User: The target is an XRE family transcriptional regulator from Bacillales.

Target sequence: MIRSNLKAIADEAGISISRLSAEINHGKETVRKMYNDDMERYPRELLDKLCKHFNCEPGDLIKFEKDE

Starting nanobody, numbered sequentially along the chain: EVQLVESGGGVVQPGGSLRLSCAASGFTLSTYTMYWYRQAAGIERELIASILIDGTTFYVDSVKGRFTISRDNSENTMYLQMNSLRAEDTGLYYCARFRDLSGSGERGPGEGILYWGQGTLVTVSS

Here is the predicted structure of the unmutated complex.
């Protein structure tokens, strides 16, 4: 299953959903959904903004986890 | 090698001012979002200010209007001007940037997602 890694990154940096939404200039509800791993579709624009902000690749933001 | 060196901390009376510096080496400071954090005794580090690549700044409410973040790209240095200091501003102040998570060169096993300096101590004595 594809899982969001945004919570782990944001929590380690101590950046709130509201602050992150403002810093990347992206809708707060969309950022919250990704933070809570509650997002079925990952918009290209959101992934691009997050990769630029965190200096990362999409594979750092979303991970494939095999089920046991 | 990426290094961040904070300076300018000291002892100051309430209502006083200090200017902290964050000297960067091993990277161009203006190509990264840069952060100031502070840590009071017994508390986790708190993000207090940020400056984006385009120069846009953000602050937490507790410092907004009193602290100003800036940078001098010719000196590869970021600053934090702290005015109207209060006892609760006492703590160790750090500058930080994100490591490049996509390369193995900047993040090794057990390393966090941020580069930190050593910190500079600010003491506001009442």
């Amino acid at each position: 299953m594809i899982r969001s890694n945004l919570k782990a990154i944001a929590d380690e940096a101590g950046i709130s959903i509201s602050r992150l939404s403002a810093e990347i200039n992206h809708g707060k509800e969309t950022v919250r959904k990704m933070y809570n791993d509650d997002m079925e579709r990952y918009p290209r624009e959101l992934l691009d903004k997050l990769c630029k902000h965190f200096n990362c690749e999409p594979g750092d933001l979303i991970k494939f986890e095999k089920d046991e | 090698e990426v290094q961040l060196v904070e300076s300018g901390g000291g002892v100051v009376q309430p209502g006083g001012s200090l200017r902290l510096s964050c000297a960067a080496s091993g990277f161009t400071l203006s190509t990264y979002t840069m952060y100031w954090y502070r840590q009071a005794a017994g508390i986790e580090r708190e993000l207090i200010a940020s400056i984006l690549i385009d120069g846009t700044t953000f602050y937490v409410d507790s410092v907004k209007g009193r602290f100003t973040i800036s940078r001098d790209n010719s000196e590869n240095t970021m600053y934090l001007q702290m005015n109207s200091l209060r006892a609760e501003d006492t703590g160790l102040y750090y500058c930080a940037r994100f490591r490049d998570l996509s390369g193995s060169g900047e993040r090794g096993p057990g390393e966090g997602i941020l580069y930190w300096g050593q910190g500079t101590l600010v003491t506001v004595s009442s």

Every structure and effect on binding here comes from a model's predictions, not from measurement.

What happens when the nanobody takes L52F, F58H, L101I and R107Q together?

Advisor: Predicted binding is far weaker. In the starting binder, L52 rests against target E23, F58 covers target R19, A22 and E23, L101 meets target N55 and C56, and R107 grazes target E12. The mutant cannot be placed reliably, so no single mutation can be blamed. The starting design remains the parent.

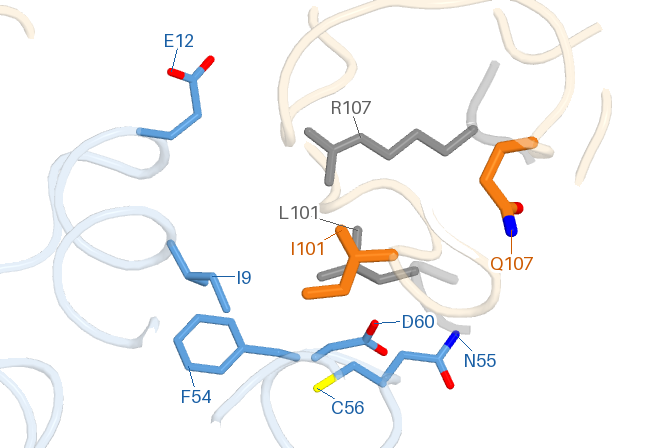
L101I and R107Q are shown with old side chains gray, new ones orange, and target I9, E12, F54, N55, C56 and D60 blue. Here and below, any dashes link polar atoms that lie close in one sampled model; the description keeps to bonds found in a majority of the models.

User: What about Y35H, S50V, S102T and L114E?

Advisor: This design is much less likely to bind, by the model, and its position is uncertain. The parent's Y35 and S50 hydrogen-bond to target E23, S102 bonds to target D60, and L114 touches target A13. Disrupting the bonds to E23 may contribute.

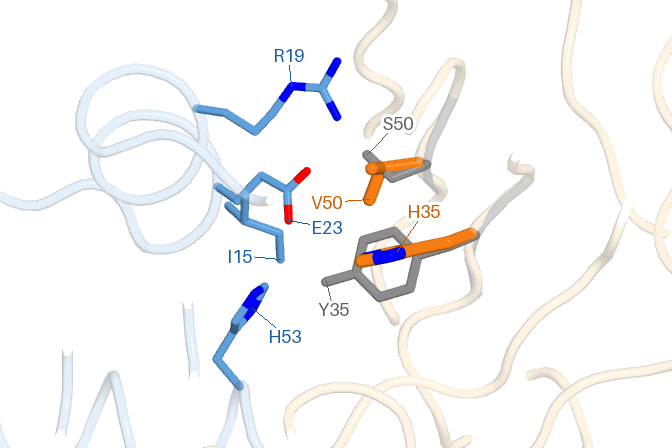
Y35H and S50V are overlaid on the parent's pose beside target I15, R19, E23 and H53.

User: And I113F alone?

Advisor: Predicted binding is about the same. Phenylalanine keeps isoleucine's contacts with target I9 and E12 and also reaches A8, with no evident benefit. I113 stays.

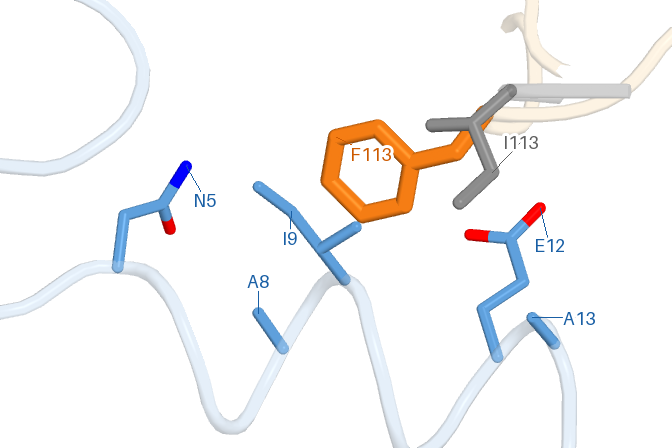
I113F is shown with target A8, I9 and E12.

User: What does D100S do?

Advisor: It makes little difference to the calculation and is not kept. Either side chain only brushes target N55.

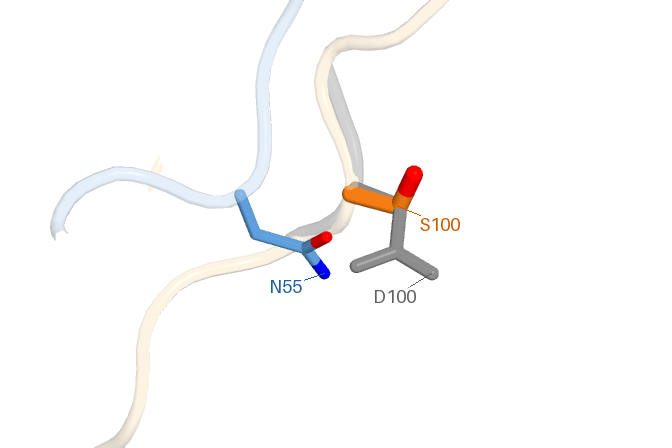
D100S appears beside target N55.

User: How does F98Y fare?

Advisor: It is predicted to bind more tightly, and becomes the parent. Binder F98 lies against target A13, I15 and F54. Tyrosine trades I15 for target H53, hydrogen-bonds to that histidine, and makes a backbone bond to target N55. An aromatic ring with a polar tip plausibly suits this partly polar patch.

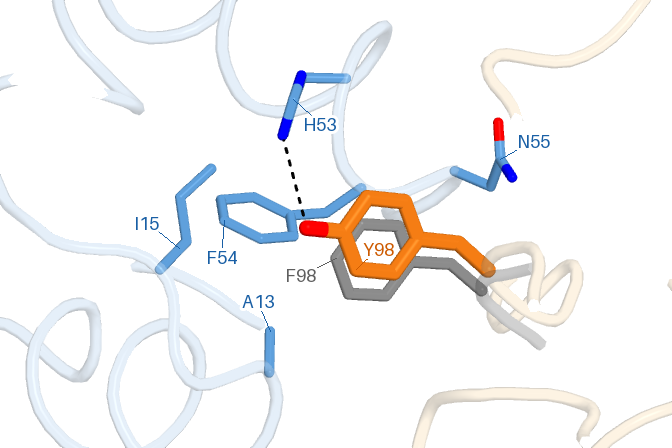
F98Y is drawn among target A13, I15, H53, F54 and N55.

User: What about D100N on that parent?

Advisor: The prediction hardly moves, so D100 stays. Its hydrogen bond to target N55 becomes a simple contact, suggesting that the bond matters little.

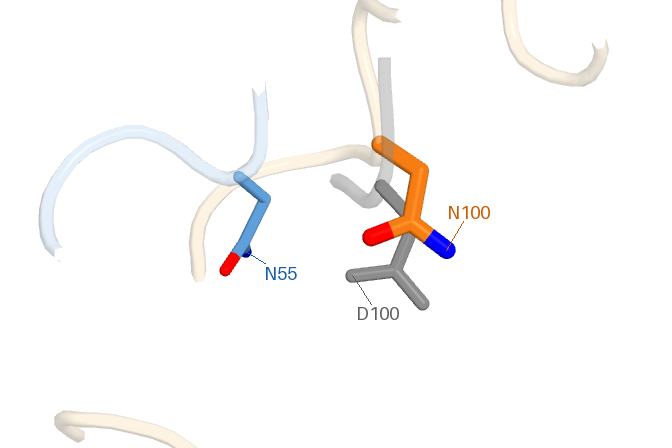
D100N is shown next to target N55.

User: And S50T?

Advisor: Predicted binding is essentially unchanged, and the parent stands. Threonine keeps serine's hydrogen bond to target E23 and adds packing there, while binder Y98 loses its bond to target H53.

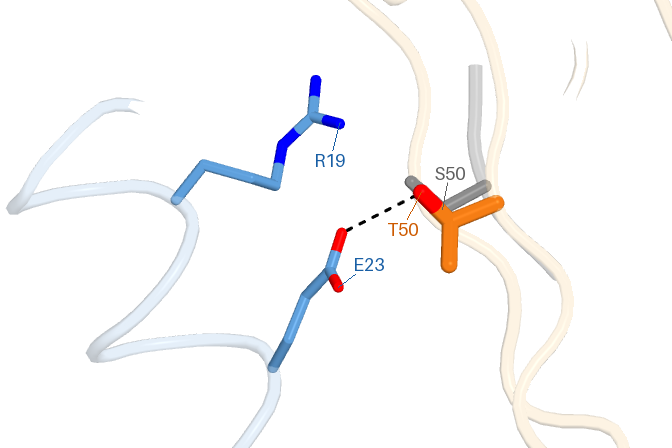
S50T appears with target R19 and E23.

User: What if S50T comes with I53T, L101W and I113V?

Advisor: The calculation favors this design, and all four mutations carry forward. W101 keeps leucine's backbone bond to target N55 and contact with C56, while its larger ring reaches target I9 and D60. T50 bonds to target R19 as well as E23. V113 holds target I9 and E12 but gives up A13, which binder L114 now touches. Binder position 53 makes no consistent contact either way. Tryptophan's wider reach may help, but its contribution is not isolated.

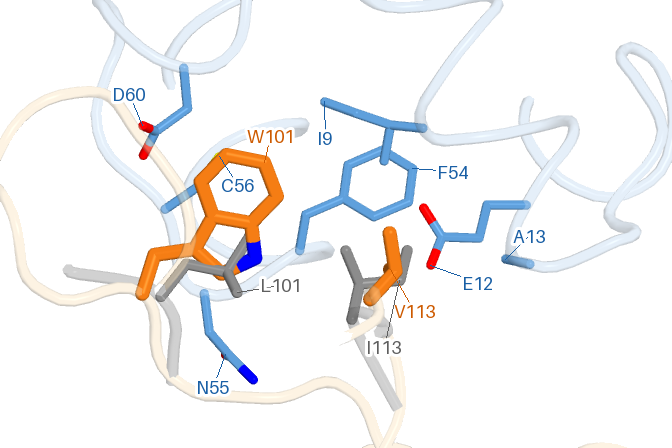
L101W and I113V are shown with target I9, E12, A13, N55, C56 and D60.

User: How about Y35H by itself?

Advisor: It is predicted to bind more weakly. Binder Y35 hydrogen-bonds to target E23 and H53, whereas histidine only skims E23, probably being too short to bridge them. Y35 stays.

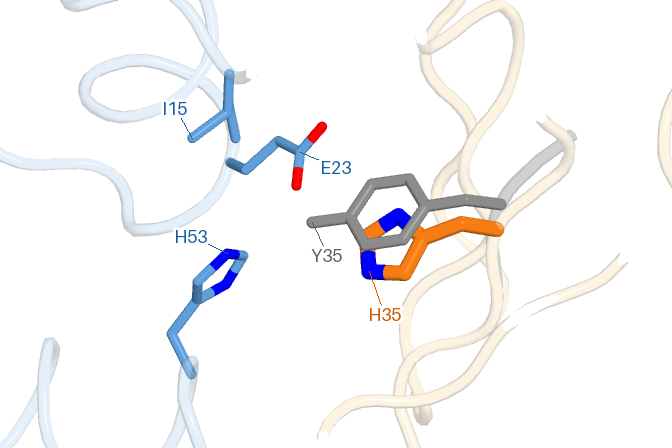
Y35H is drawn with target I15, E23 and H53.

User: What does T33V do?

Advisor: Predicted binding is stronger, making this the new parent. Threonine scarcely reaches target E23, while valine settles against target H53. Replacing a hydroxyl with a methyl likely offers the histidine ring a better nonpolar surface.

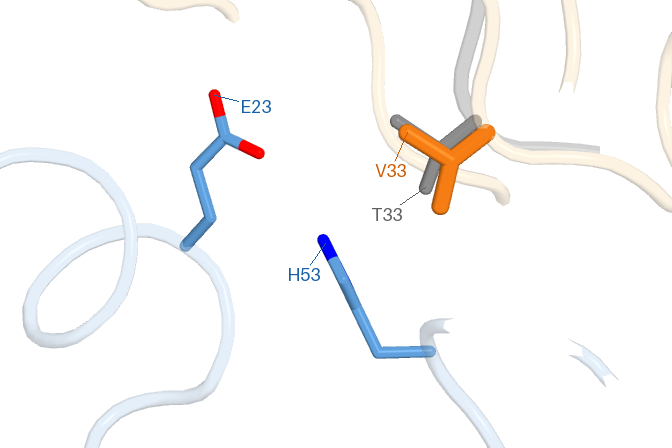
T33V appears beside target E23 and H53.

User: And Y35F?

Advisor: The calculation strongly disfavors it. Phenylalanine lacks only the hydroxyl, yet the bonds to target E23 and H53 vanish and the packing on E23 fades. This points to the hydroxyl as an anchor, and the parent keeps it.

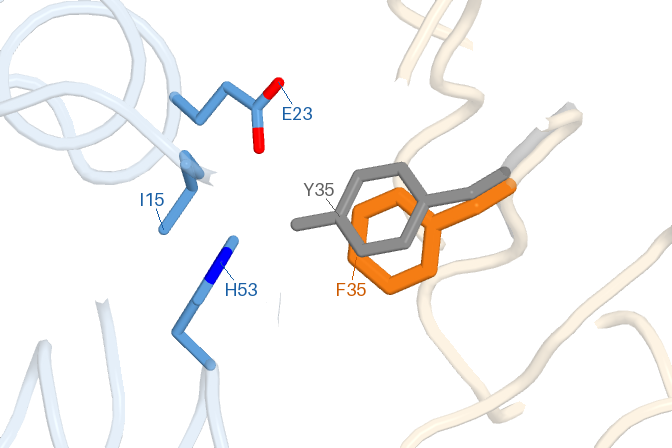
Y35F is shown near target I15, E23 and H53.

User: What happens with Y98L?

Advisor: By the model, it is far less likely to bind. In this parent, Y98 rests against target A13, H53 and F54, but leucine retains only F54. New hydrogen bonds elsewhere, to target N55 and K63, apparently cannot replace the broad ring. Y98 stays.

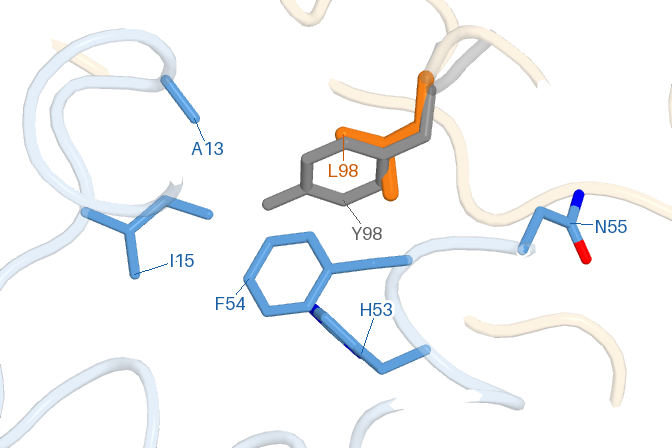
Y98L is drawn among target A13, I15, H53, F54 and N55.

User: How does V113K fare?

Advisor: Predicted binding is much weaker, so V113 remains. Valine sits against target I9 and E12, with a backbone bond to E12. Lysine hardly engages E12 despite their opposite charges, and binder Y35 loses its hold on target E23. Compact nonpolar packing seems more useful here than charge.

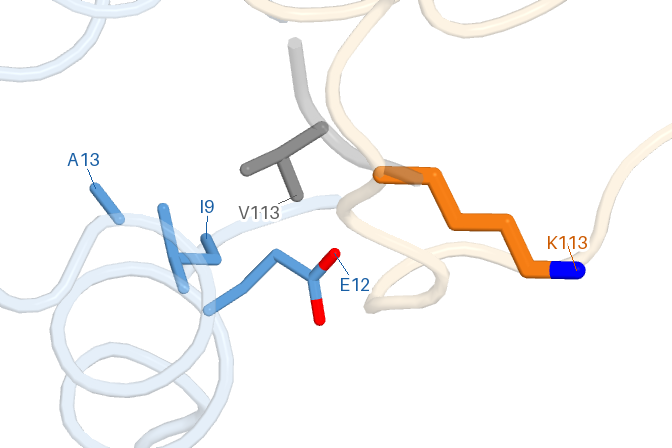
V113K appears with target I9, E12 and A13.

User: What about Y35V?

Advisor: It is predicted to bind far more weakly and is dropped. No dependable arrangement emerges, but a short nonpolar side chain cannot supply tyrosine's hydrogen bonds to target E23 and H53.

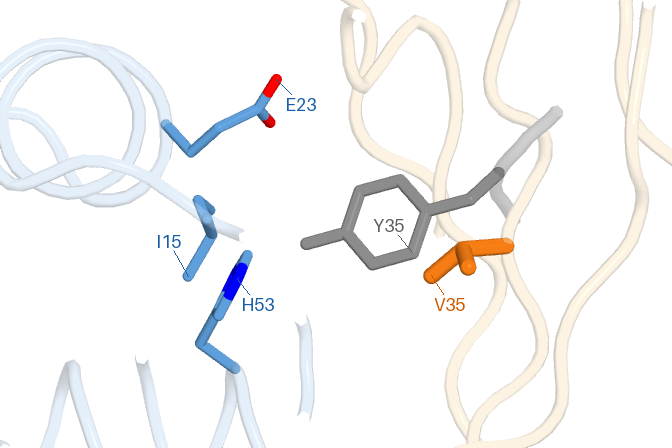
Y35V is shown with target I15, E23 and H53.

User: And Y32R, Y59W, R99N and D100R together?

Advisor: This design is disfavored by the calculation, and the parent stands. Binder position 32 still touches target N55, and positions 99 and 100 remain peripheral. However, the backbone bonds from binder 59 to target R19 and from W101 to target N55 disappear, as does Y35's packing against target E23. These losses may explain the decline without singling out a mutation.

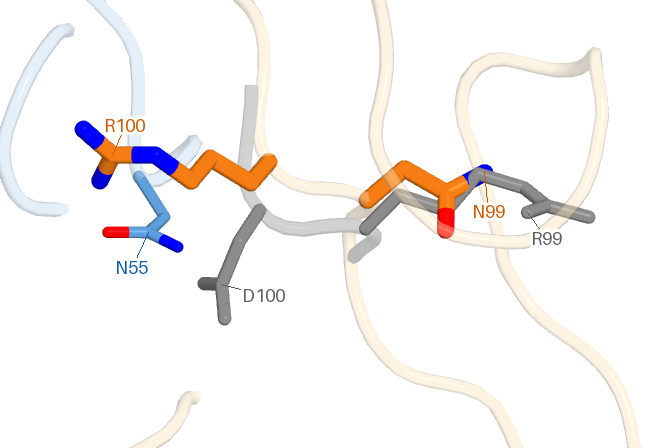
R99N and D100R are drawn beside target N55.

User: What does Y98A do?

Advisor: The model makes it much less likely to bind, so it is not kept. Like leucine, alanine retains target F54 but loses A13 and H53. Binder Y35 also lets go of target E23, suggesting that the ring at 98 helps seat the wider interface.

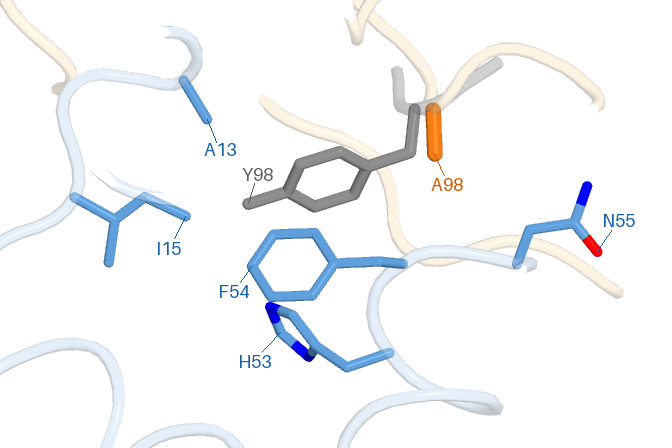
Y98A appears among target A13, I15, H53, F54 and N55.

User: How about F58N?

Advisor: Predicted binding weakens sharply. Phenylalanine spans target R19, A22 and E23, while asparagine contacts only R19, albeit with a backbone hydrogen bond. The ring probably suits the alanine and the nonpolar stems of its charged neighbors on this helix. F58 stays.

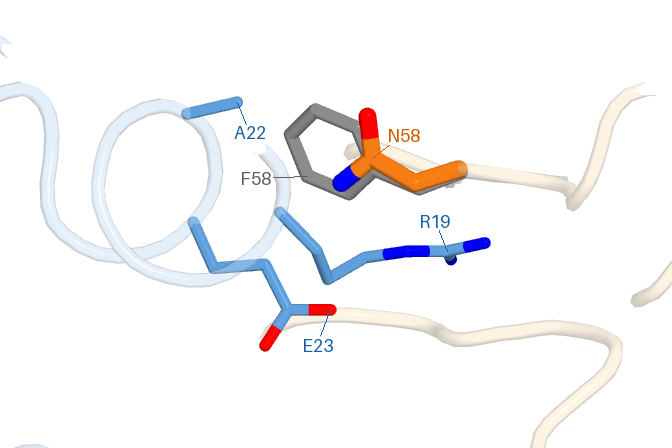
F58N is shown against target R19, A22 and E23.

User: What happens with Y98S, D100Y, W101F and S102D?

Advisor: The calculation heavily disfavors the set, leaving the parent unchanged. There is no trustworthy complex to inspect. The parent's D100 and S102 only graze target N55, so shrinking the well-packed Y98 and W101 is the likelier cause.

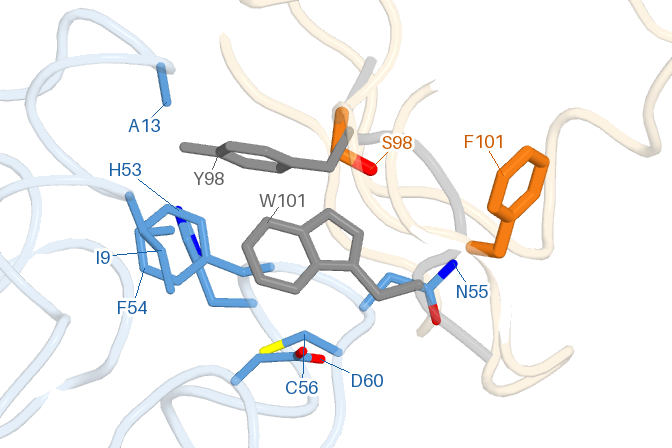
W101F and Y98S are drawn with target I9, A13, H53, F54, N55, C56 and D60.

User: And Y35N, Y98E, D100N and V113H?

Advisor: This design is predicted to bind far more weakly and is set aside. Its placement is too uncertain to show new contacts. It replaces binder Y35, Y98 and V113, each sensitive on its own, so several losses may combine.

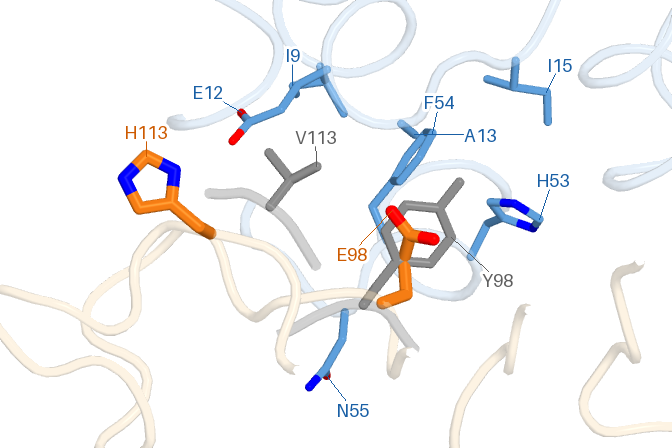
Y98E and V113H appear with target I9, E12, A13, H53 and F54.

User: Which design comes out best, and what does this target want from a binder?

Advisor: The best carries T33V, S50T, I53T, F98Y, L101W and I113V. Its predicted binding is far stronger than the starting nanobody's, with moderate confidence in the modelled interface.

Final sequence: EVQLVESGGGVVQPGGSLRLSCAASGFTLSTYVMYWYRQAAGIERELIATILTDGTTFYVDSVKGRFTISRDNSENTMYLQMNSLRAEDTGLYYCARYRDWSGSGERGPGEGVLYWGQGTLVTVSS

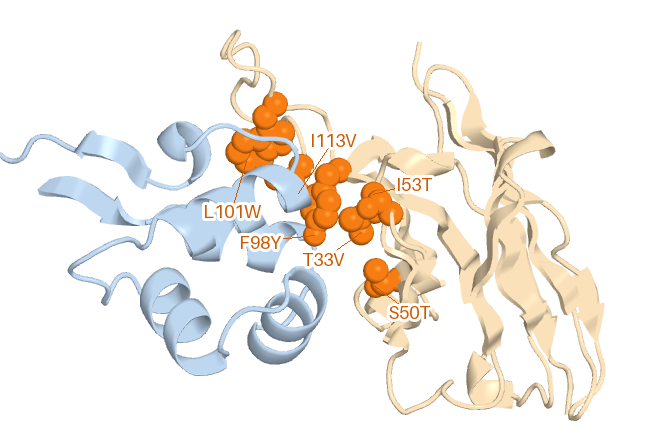
The final complex shows the target in pale blue and the binder in pale orange, with side chains that differ from the start as orange spheres.

The predictions favor tyrosine at binder position 35, bridging target E23 and H53, and tyrosine at 98, covering target A13, H53 and F54. The hydrogen bond from Y98 to H53 does not persist, so its advantage over phenylalanine is not fully explained. They also favor an aromatic F58 across target R19, A22 and E23, a small nonpolar V33 against target H53, and a hydrophobic residue at 113 beside target I9 and E12. W101, reaching target I9, C56 and D60, and T50, bonding to target R19 and E23, are supported only as part of a combination.

Binder position 100 tolerates small polar replacements. The changes to avoid, by these predictions, are removing the hydroxyl at 35, replacing the rings at 58 or 98 with smaller side chains, and putting lysine at 113.